# Designing an antibody against a C-type lysozyme inhibitor domain

This site on a C-type lysozyme inhibitor domain-containing protein from Alphaproteobacteria posed a mixed chemical problem. Hydrophobic side chains on its strands lay among acidic residues and glycine-containing loops, so a binder had to cover nonpolar surface while accommodating groups that are costly to strip of water.

Target sequence: MTSLRSVSAVLTLALLAFAPQGAEAATKSHQTITCPLPGGETLTFVKPVKLGDLPKIELDYPSKVTLFSFRDGNFLTVAVDESDSSRVRLVISAQLNKATGAYDGQLVIDSGGHELQLDNGPVRCKTGS

Starting antibody Fv: VH: QVELVQSGAEVKKPGESLKISCKGSGYVSLRVFFGWVRQAPGKGLEWMGEIEINDGSTEYSPSFQGQVTISADKSISTAYLQWSSLKASDTAMYYCARVPRGPGFILYWGQGTLVTVSS VL: DIALTQPASVSGSPGQSITISCTGTSSDIGADNYVSWYQQHPGKAPKLMIYEVSKRLSGVSNRFSGSKSGNTASLTISGLQAEDEADYYCSSYDISRKILVFGGGTKLTVL

Backbone model:
Amino acid sequence: MTSLRSVSAVLTLALLAFAPQGAEAATKSHQTITCPLPGGETLTFVKPVKLGDLPKIELDYPSKVTLFSFRDGNFLTVAVDESDSSRVRLVISAQLNKATGAYDGQLVIDSGGHELQLDNGPVRCKTGS
Amino acid sequence: QVELVQSGAEVKKPGESLKISCKGSGYVSLRVFFGWVRQAPGKGLEWMGEIEINDGSTEYSPSFQGQVTISADKSISTAYLQWSSLKASDTAMYYCARVPRGPGFILYWGQGTLVTVSS
Amino acid sequence: DIALTQPASVSGSPGQSITISCTGTSSDIGADNYVSWYQQHPGKAPKLMIYEVSKRLSGVSNRFSGSKSGNTASLTISGLQAEDEADYYCSSYDISRKILVFGGGTKLTVL
Repeated sequence: MTSLRSVSAVLTLALLAFAPQGAEAATKSHQTITCPLPGGETLTFVKPVKLGDLPKIELDYPSKVTLFSFRDGNFLTVAVDESDSSRVRLVISAQLNKATGAYDGQLVIDSGGHELQLDNGPVRCKTGS
Repeated sequence: QVELVQSGAEVKKPGESLKISCKGSGYVSLRVFFGWVRQAPGKGLEWMGEIEINDGSTEYSPSFQGQVTISADKSISTAYLQWSSLKASDTAMYYCARVPRGPGFILYWGQGTLVTVSS
Repeated sequence: DIALTQPASVSGSPGQSITISCTGTSSDIGADNYVSWYQQHPGKAPKLMIYEVSKRLSGVSNRFSGSKSGNTASLTISGLQAEDEADYYCSSYDISRKILVFGGGTKLTVL
């Protein structure tokens, strides 16, 4: 009574059929930061991965980001006028609210030409993917 | 990345109505201004007017006052340009624009919407 | 309406400098420092080059410069290149009409 026909070992190849698509998704953790703004628009940008890298944040006036920090429950970013780095155009400062997972804070924006035209308001930012 | 995405090209007959759109995204602003610029075939740029979408206030160039309607839907960050009765002379490329709150220059332009009005 | 006067065309050879003028009134170019210049290649949307008379937008070559005197603004392009061949428009804010106004445009040909 010798039956090597228990070839159910061949079915082990079906178990190699692909657990794997989810594992790739887990390794692609690039995040966005999303901030609904007073006035109805939403700021969304890619969170820089490398320490010291700066995000691209566009304003209605030519500007450049000079500071980005997102660590230890604190979010801070600063943009200055593109042609005059002594003139601040944007500040966002927010703190993690652990109860909601959102970063609650304030923004200040200067949208003026020669004269300052400052506005400020609350901001709530979240990370996502 | 700032985007101003306009509705697609239109082919119309004289007397028909038309409403074209421009949706903005990707920038930080507390007060949002959209403008419209006309360019007839082979011609220069003409400022048509602007709207602040937050309160719906408009300013029209005198040549376009009463000729078009500029409107907006704040909830979807979209501005509109509308004709109640198109003329053959309305054949042009129409650009939407995003303008700064204070100074008068155009930082961001849409891709344009070609409107052709012919029998 | 055309509110600002530009030459219809200008030409130059590669490596040369050219200047495009833009003449308005005391209510627009003469009123404040809000003159801007746009480049438009065929089939493309205009692109901001210079704002507030002389400020160059980031990514615009330093071969482009702007200035004004009285009611006349100027765009100067040095070291002309083939890619500079385009239409150029000036613009200003007209304080009496509370609108932007454009020049008629200048076709630059690079020979």

Numbering is sequential along each chain; antibody residues are marked VH or VL, and unmarked residues belong to the target. All structures and outcomes came from computational prediction, not from experiment. Each step was built on and compared with the current lead, initially the starting Fv.

## Step 1: VH Pro100Val + VH Arg101Lys

This pair was predicted to leave binding about the same and was not kept. In CDR-H3, VH Val100 retained proline's contact with Tyr61 but not Asp60, and VH Lys101 lost arginine's salt bridge to Asp119. New contacts elsewhere, including VH Arg31 against Asp119, may have compensated.

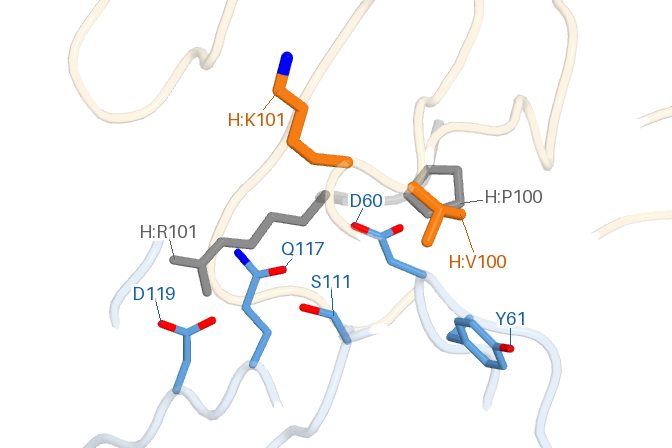
VH Pro100Val + VH Arg101Lys near Asp60, Tyr61 and Asp119, with old side chains gray, new ones orange and target residues blue. Here and below, any dashes link polar atoms that lie close in one sampled model; the text counts only contacts that most of the models share.

## Step 2: VH Ser29Gly + VH Phe34Ile + VH Ile53Leu

Predicted binding hardly moved with these mutations, so the lead stood. Glycine removed the hydrogen bond from VH Ser29 to Asp60, suggesting that this bond was dispensable here. VH positions 34 and 53 had no stable target contact before or after.

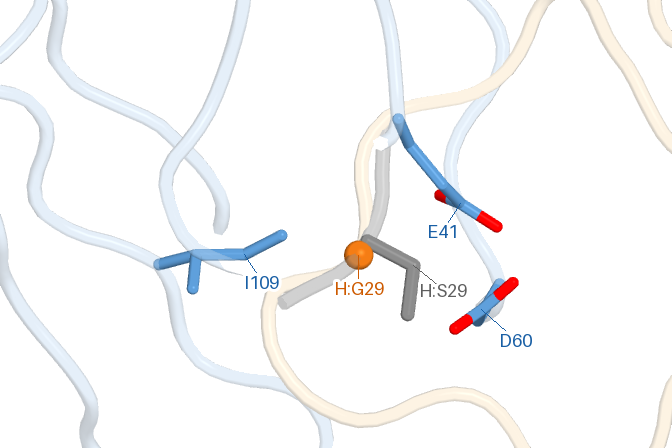
VH Ser29Gly beside Glu41, Asp60 and Ile109.

## Step 3: VH Tyr27Lys + VH Ser29Arg + VH Arg101Glu

Together these were predicted to impair binding. VH Arg29 formed a salt bridge with Asp60, but VH Lys27 traded aromatic packing against Glu41 and Glu58 for a backbone hydrogen bond to Thr42. VH Glu101 lost the Asp119 salt bridge, and VH Val28 its backbone bond to Glu58. Disturbed seating of CDR-H1 may have outweighed the gains.

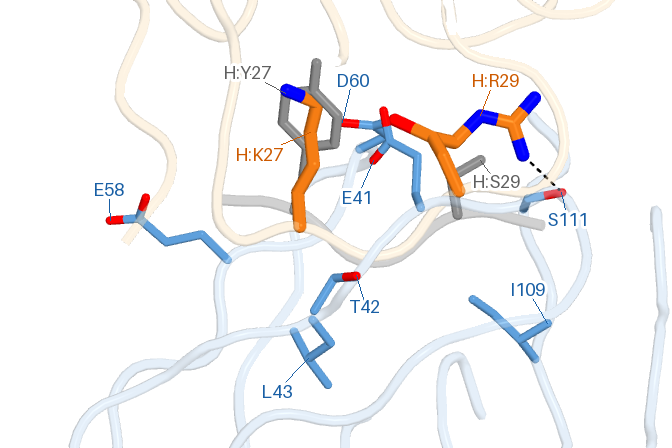
VH Tyr27Lys + VH Ser29Arg with Glu41, Thr42, Glu58 and Asp60.

## Step 4: VL Tyr34Asn

This mutation was neutral for predicted binding and was set aside. The tyrosine had hydrogen-bonded to the His114 backbone, whereas the shorter asparagine made no lasting contact. That bond apparently contributed little.

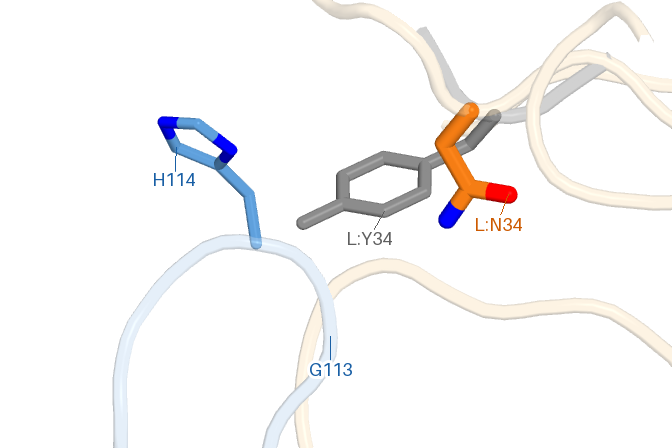
VL Tyr34Asn near Gly113 and His114.

## Step 5: VH Val28Trp

Tryptophan was predicted to impair binding. Valine had rested against Leu43 and Ile109 while its backbone bonded to that of Glu58. The indole reached further into the hydrophobic patch, including Leu90 and Ile92, but the backbone bond disappeared, as did the bond from VH Tyr108 to Glu58. The extra bulk probably displaced these polar partners.

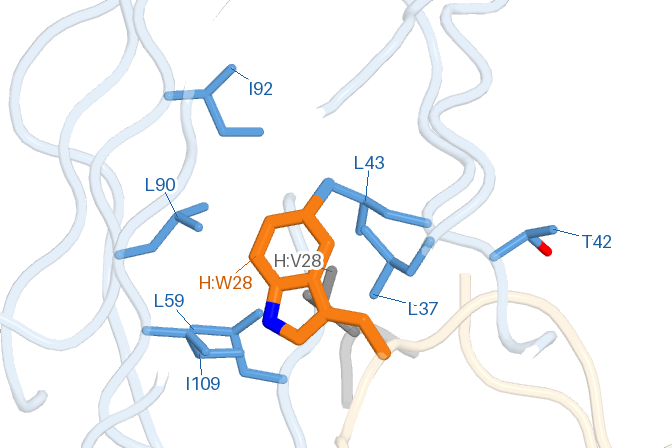
VH Val28Trp among Leu37, Leu43, Leu59, Leu90, Ile92 and Ile109.

## Step 6: VH Asn54His + VL Asp32Leu

Modelled binding was essentially unchanged by this pair, which was not adopted. VH His54 turned a glancing contact with Gly39 into packing and a hydrogen bond to its backbone, while VL Leu32 lost a faint contact with His114. An added hydrogen bond need not pay, since its partners must give up bonds to water.

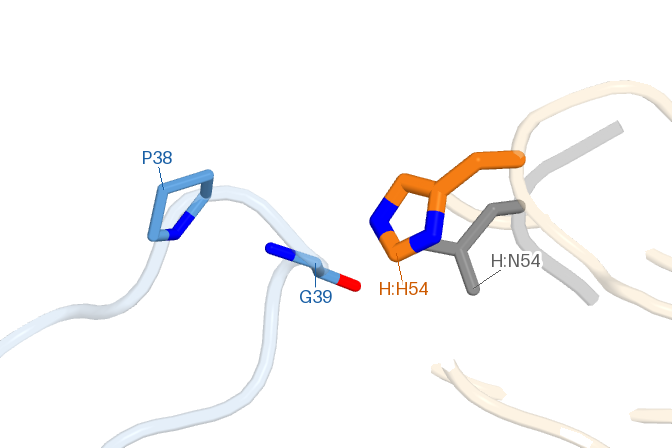
VH Asn54His beside Pro38 and Gly39.

## Step 7: VH Gly26Lys + VL Ser58Asn

These mutations were predicted to impair binding. VH position 26 only grazed Glu58 in either form, while VL Asn58 stayed against Glu82 but lost serine's backbone hydrogen bond to it. The antibody also shifted on the target. Either the missing bond or the loss of glycine's flexibility could have contributed.

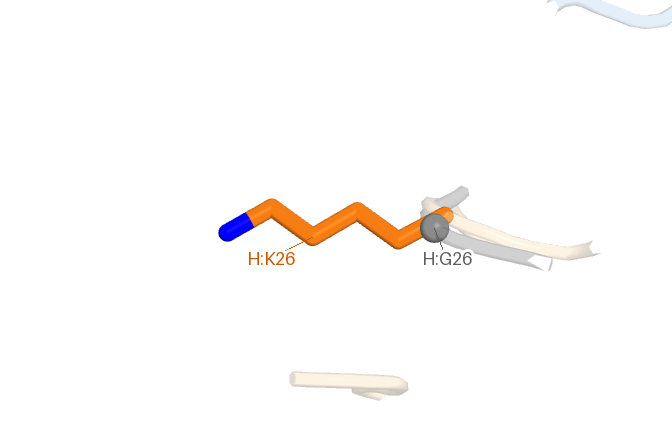
VH Gly26Lys, with no target residue near enough to draw.

## Step 8: VH Arg101Asn

Asparagine made little difference to predicted binding, and the lead stayed. Hydrogen bonds to Ser111 and Gln117 replaced the Asp119 salt bridge as the antibody repositioned. As in step 1, that bridge appeared replaceable.

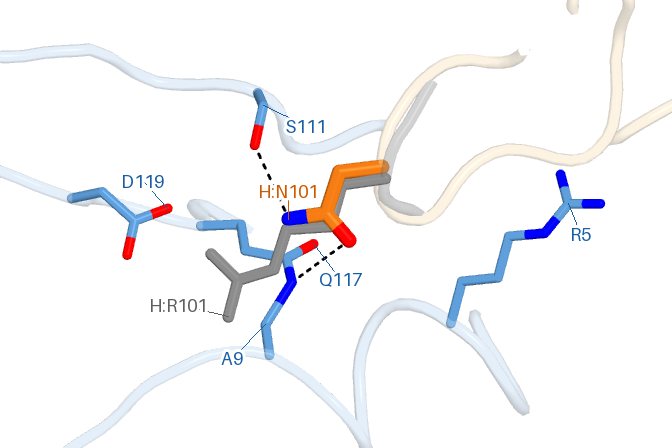
VH Arg101Asn near Ser111, Gln117 and Asp119, with the old binder overlaid on the new pose.

## Step 9: VH Gly102Asp + VL Asn33Asp

This pair was predicted to improve binding and became the current lead. Where glycine had made no stable contact, VH Asp102 lay against Gly113 and hydrogen-bonded to its backbone. VL Asp33 largely withdrew from His114, losing asparagine's hydrogen bond. A carboxylate suits the exposed backbone amides of a glycine-rich loop, a plausible source of the gain, though neither mutation was tested alone.

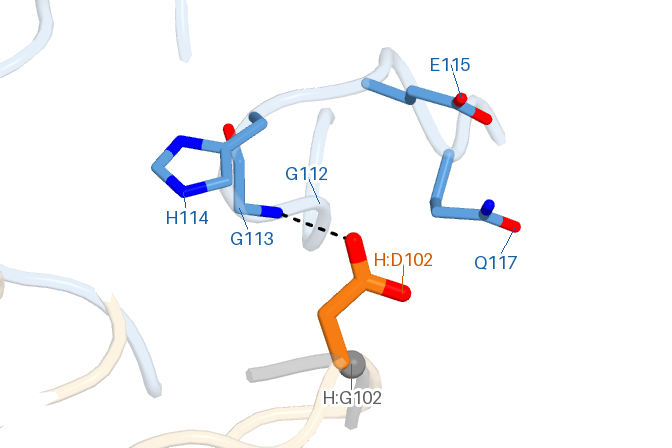
VH Gly102Asp beside Gly112, Gly113, His114 and Glu115.

## Step 10: VH Leu30Arg

Arginine here was predicted to impair binding. Leucine had covered Pro38, Leu107, Ile109, Asp119 and Asn120; arginine engaged only Asp119, forming a salt bridge. The antibody moved, and CDR-H1 lost hydrogen bonds to Glu58 and Asp60. A charge pair seemed a poor substitute for this hydrophobic anchor.

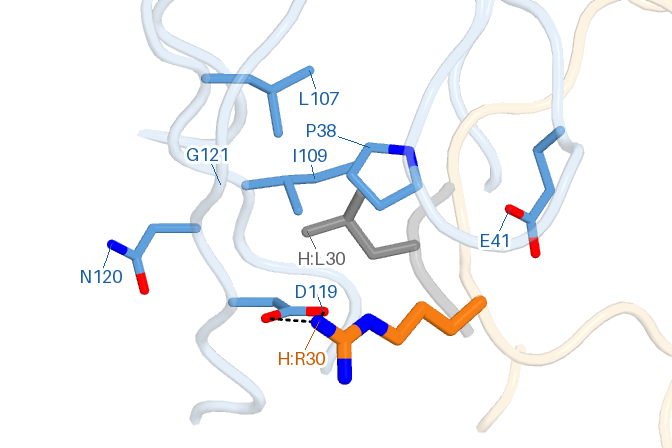
VH Leu30Arg with Pro38, Leu107, Ile109 and Asp119.

## Step 11: VH Val28Ala + VH Phe34Tyr + VH Leu107His

Binding was predicted to improve, and all three mutations entered the current lead. VH Ala28 kept the Leu43 contact and the Glu58 backbone bond and also met Leu59. VH Tyr34 merely brushed Glu41, and VH His107 gave up leucine's packing against Asp60, Tyr61 and Pro62.

Nearby, VH Gly26 gained backbone-to-backbone hydrogen bonds with Thr42 and Thr44. The smaller alanine may have let CDR-H1 settle against this strand, but the three contributions could not be separated.

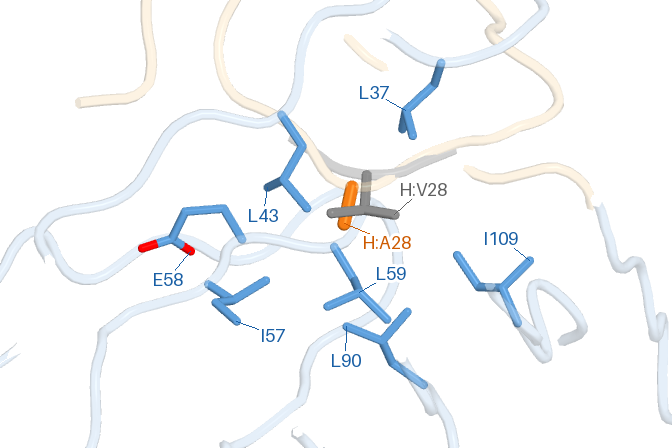
VH Val28Ala near Leu43, Glu58 and Leu59.

## Step 12: VH Ser29Phe + VH Asp102Leu

This combination was predicted to impair binding severely. VH Phe29 pressed against Leu59 and Asp60 without serine's hydrogen bond, and VH Leu102 lost the bond to the Gly113 backbone. The antibody shifted, and the backbone bonds of VH Gly26 and VH Ala28 broke. Polar attachments in two loops thus failed together, which may explain the size of the loss.

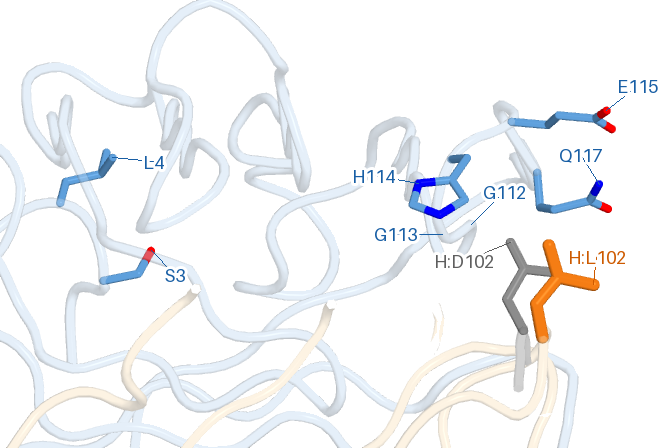
VH Asp102Leu beside Gly112, Gly113 and His114.

## Step 13: VH Ala28Val + VH His107Arg

The prediction for this pair was impaired binding. VH Arg107 gained a salt bridge to Glu58, a hydrogen bond to the Leu59 backbone and contact with Pro62, while VH Val28 kept alanine's partners. Yet VH Gly26 lost its bonds to Thr42 and Thr44, consistent with, though not proof of, a need for alanine in that pairing.

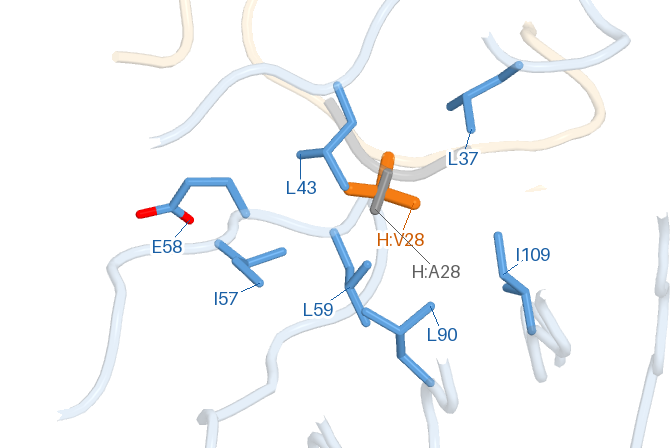
VH Ala28Val among Leu43, Glu58 and Leu59.

## Step 14: VL Asp32Glu

Lengthening this side chain left predicted binding much as it was, and aspartate stayed. Both acids only skimmed His114, suggesting a peripheral position.

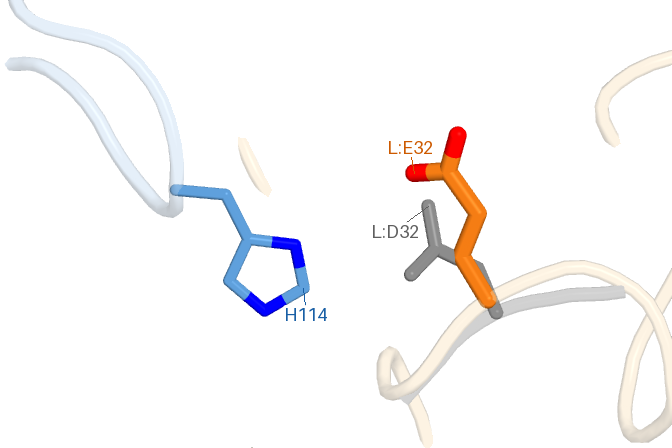
VL Asp32Glu near His114.

## Step 15: VH Ala28Arg + VH His107Met

These mutations were predicted to impair binding greatly. VH Arg28 abandoned Leu43, Leu59 and the Glu58 backbone for a salt bridge with Glu41, while VH Met107 touched Pro62. The antibody moved and VH Gly26 lost its strand pairing. A long, charged side chain probably could not occupy alanine's nonpolar niche.

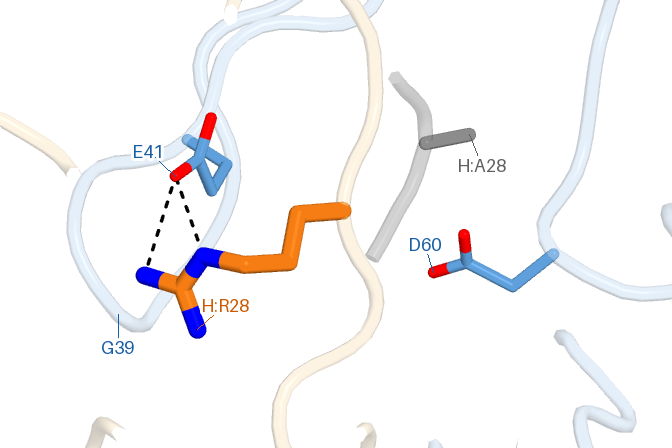
VH Ala28Arg with Gly39, Glu41 and Asp60, the old binder superimposed on the new pose.

## Step 16: VH Pro100Val

This mutation was predicted to improve binding and was kept. Proline had contacted only Tyr61 in this lead, and valine added Asp60. VH Asp102 gained hydrogen bonds to the backbones of His114 and Glu115, although VH Arg101 released Gln117. Removing proline's constraint may have let CDR-H3 fit the target loop better. The same mutation had brought no gain in step 1, where it came with VH Arg101Lys and before VH Asp102 was present.

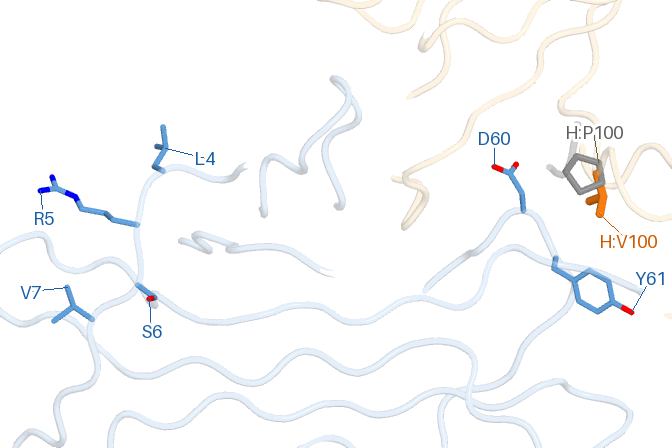
VH Pro100Val beside Asp60 and Tyr61.

## The resulting design

The best design came from step 16 and was predicted to bind far better than the start. It carried VH Val28Ala + VH Phe34Tyr + VH Pro100Val + VH Gly102Asp + VH Leu107His + VL Asn33Asp.

Final sequence: VH: QVELVQSGAEVKKPGESLKISCKGSGYASLRVFYGWVRQAPGKGLEWMGEIEINDGSTEYSPSFQGQVTISADKSISTAYLQWSSLKASDTAMYYCARVVRDPGFIHYWGQGTLVTVSS VL: DIALTQPASVSGSPGQSITISCTGTSSDIGADDYVSWYQQHPGKAPKLMIYEVSKRLSGVSNRFSGSKSGNTASLTISGLQAEDEADYYCSSYDISRKILVFGGGTKLTVL

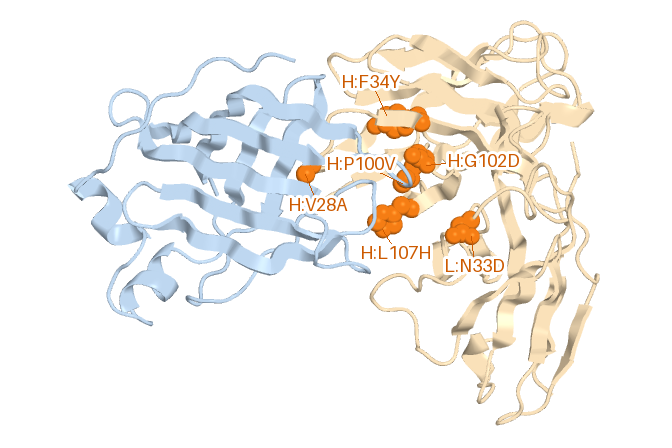
The final complex, with the target pale blue, the antibody pale orange and side chains differing from the start as orange spheres.

## What this target wants from a binder

The predictions favored a CDR-H1 lying close enough to pair backbones, VH Gly26 with Thr42 and Thr44, and VH position 28 with Glu58. That fit went with a small nonpolar residue at VH 28 and leucine at VH 30 on the hydrophobic patch. Serine or glycine was tolerated at VH 29, whereas larger residues there appeared only in losing combinations.

In CDR-H3, the favored arrangement had aspartate at VH 102 bonding to the backbone from Gly113 to Glu115, with valine at VH 100. VH Arg98 paired with Glu41 and Asp60, and the aromatic VH Phe105 and VL Tyr51 covered Tyr61 and Pro62, though these three were never varied. VH 101, VL 32 and VL 34 tolerated some change.

The predictions argued against bulk or charge at VH 28, against arginine at VH 30, and against gaining salt bridges or hydrophobic contact at the expense of the backbone hydrogen bonds of CDR-H1.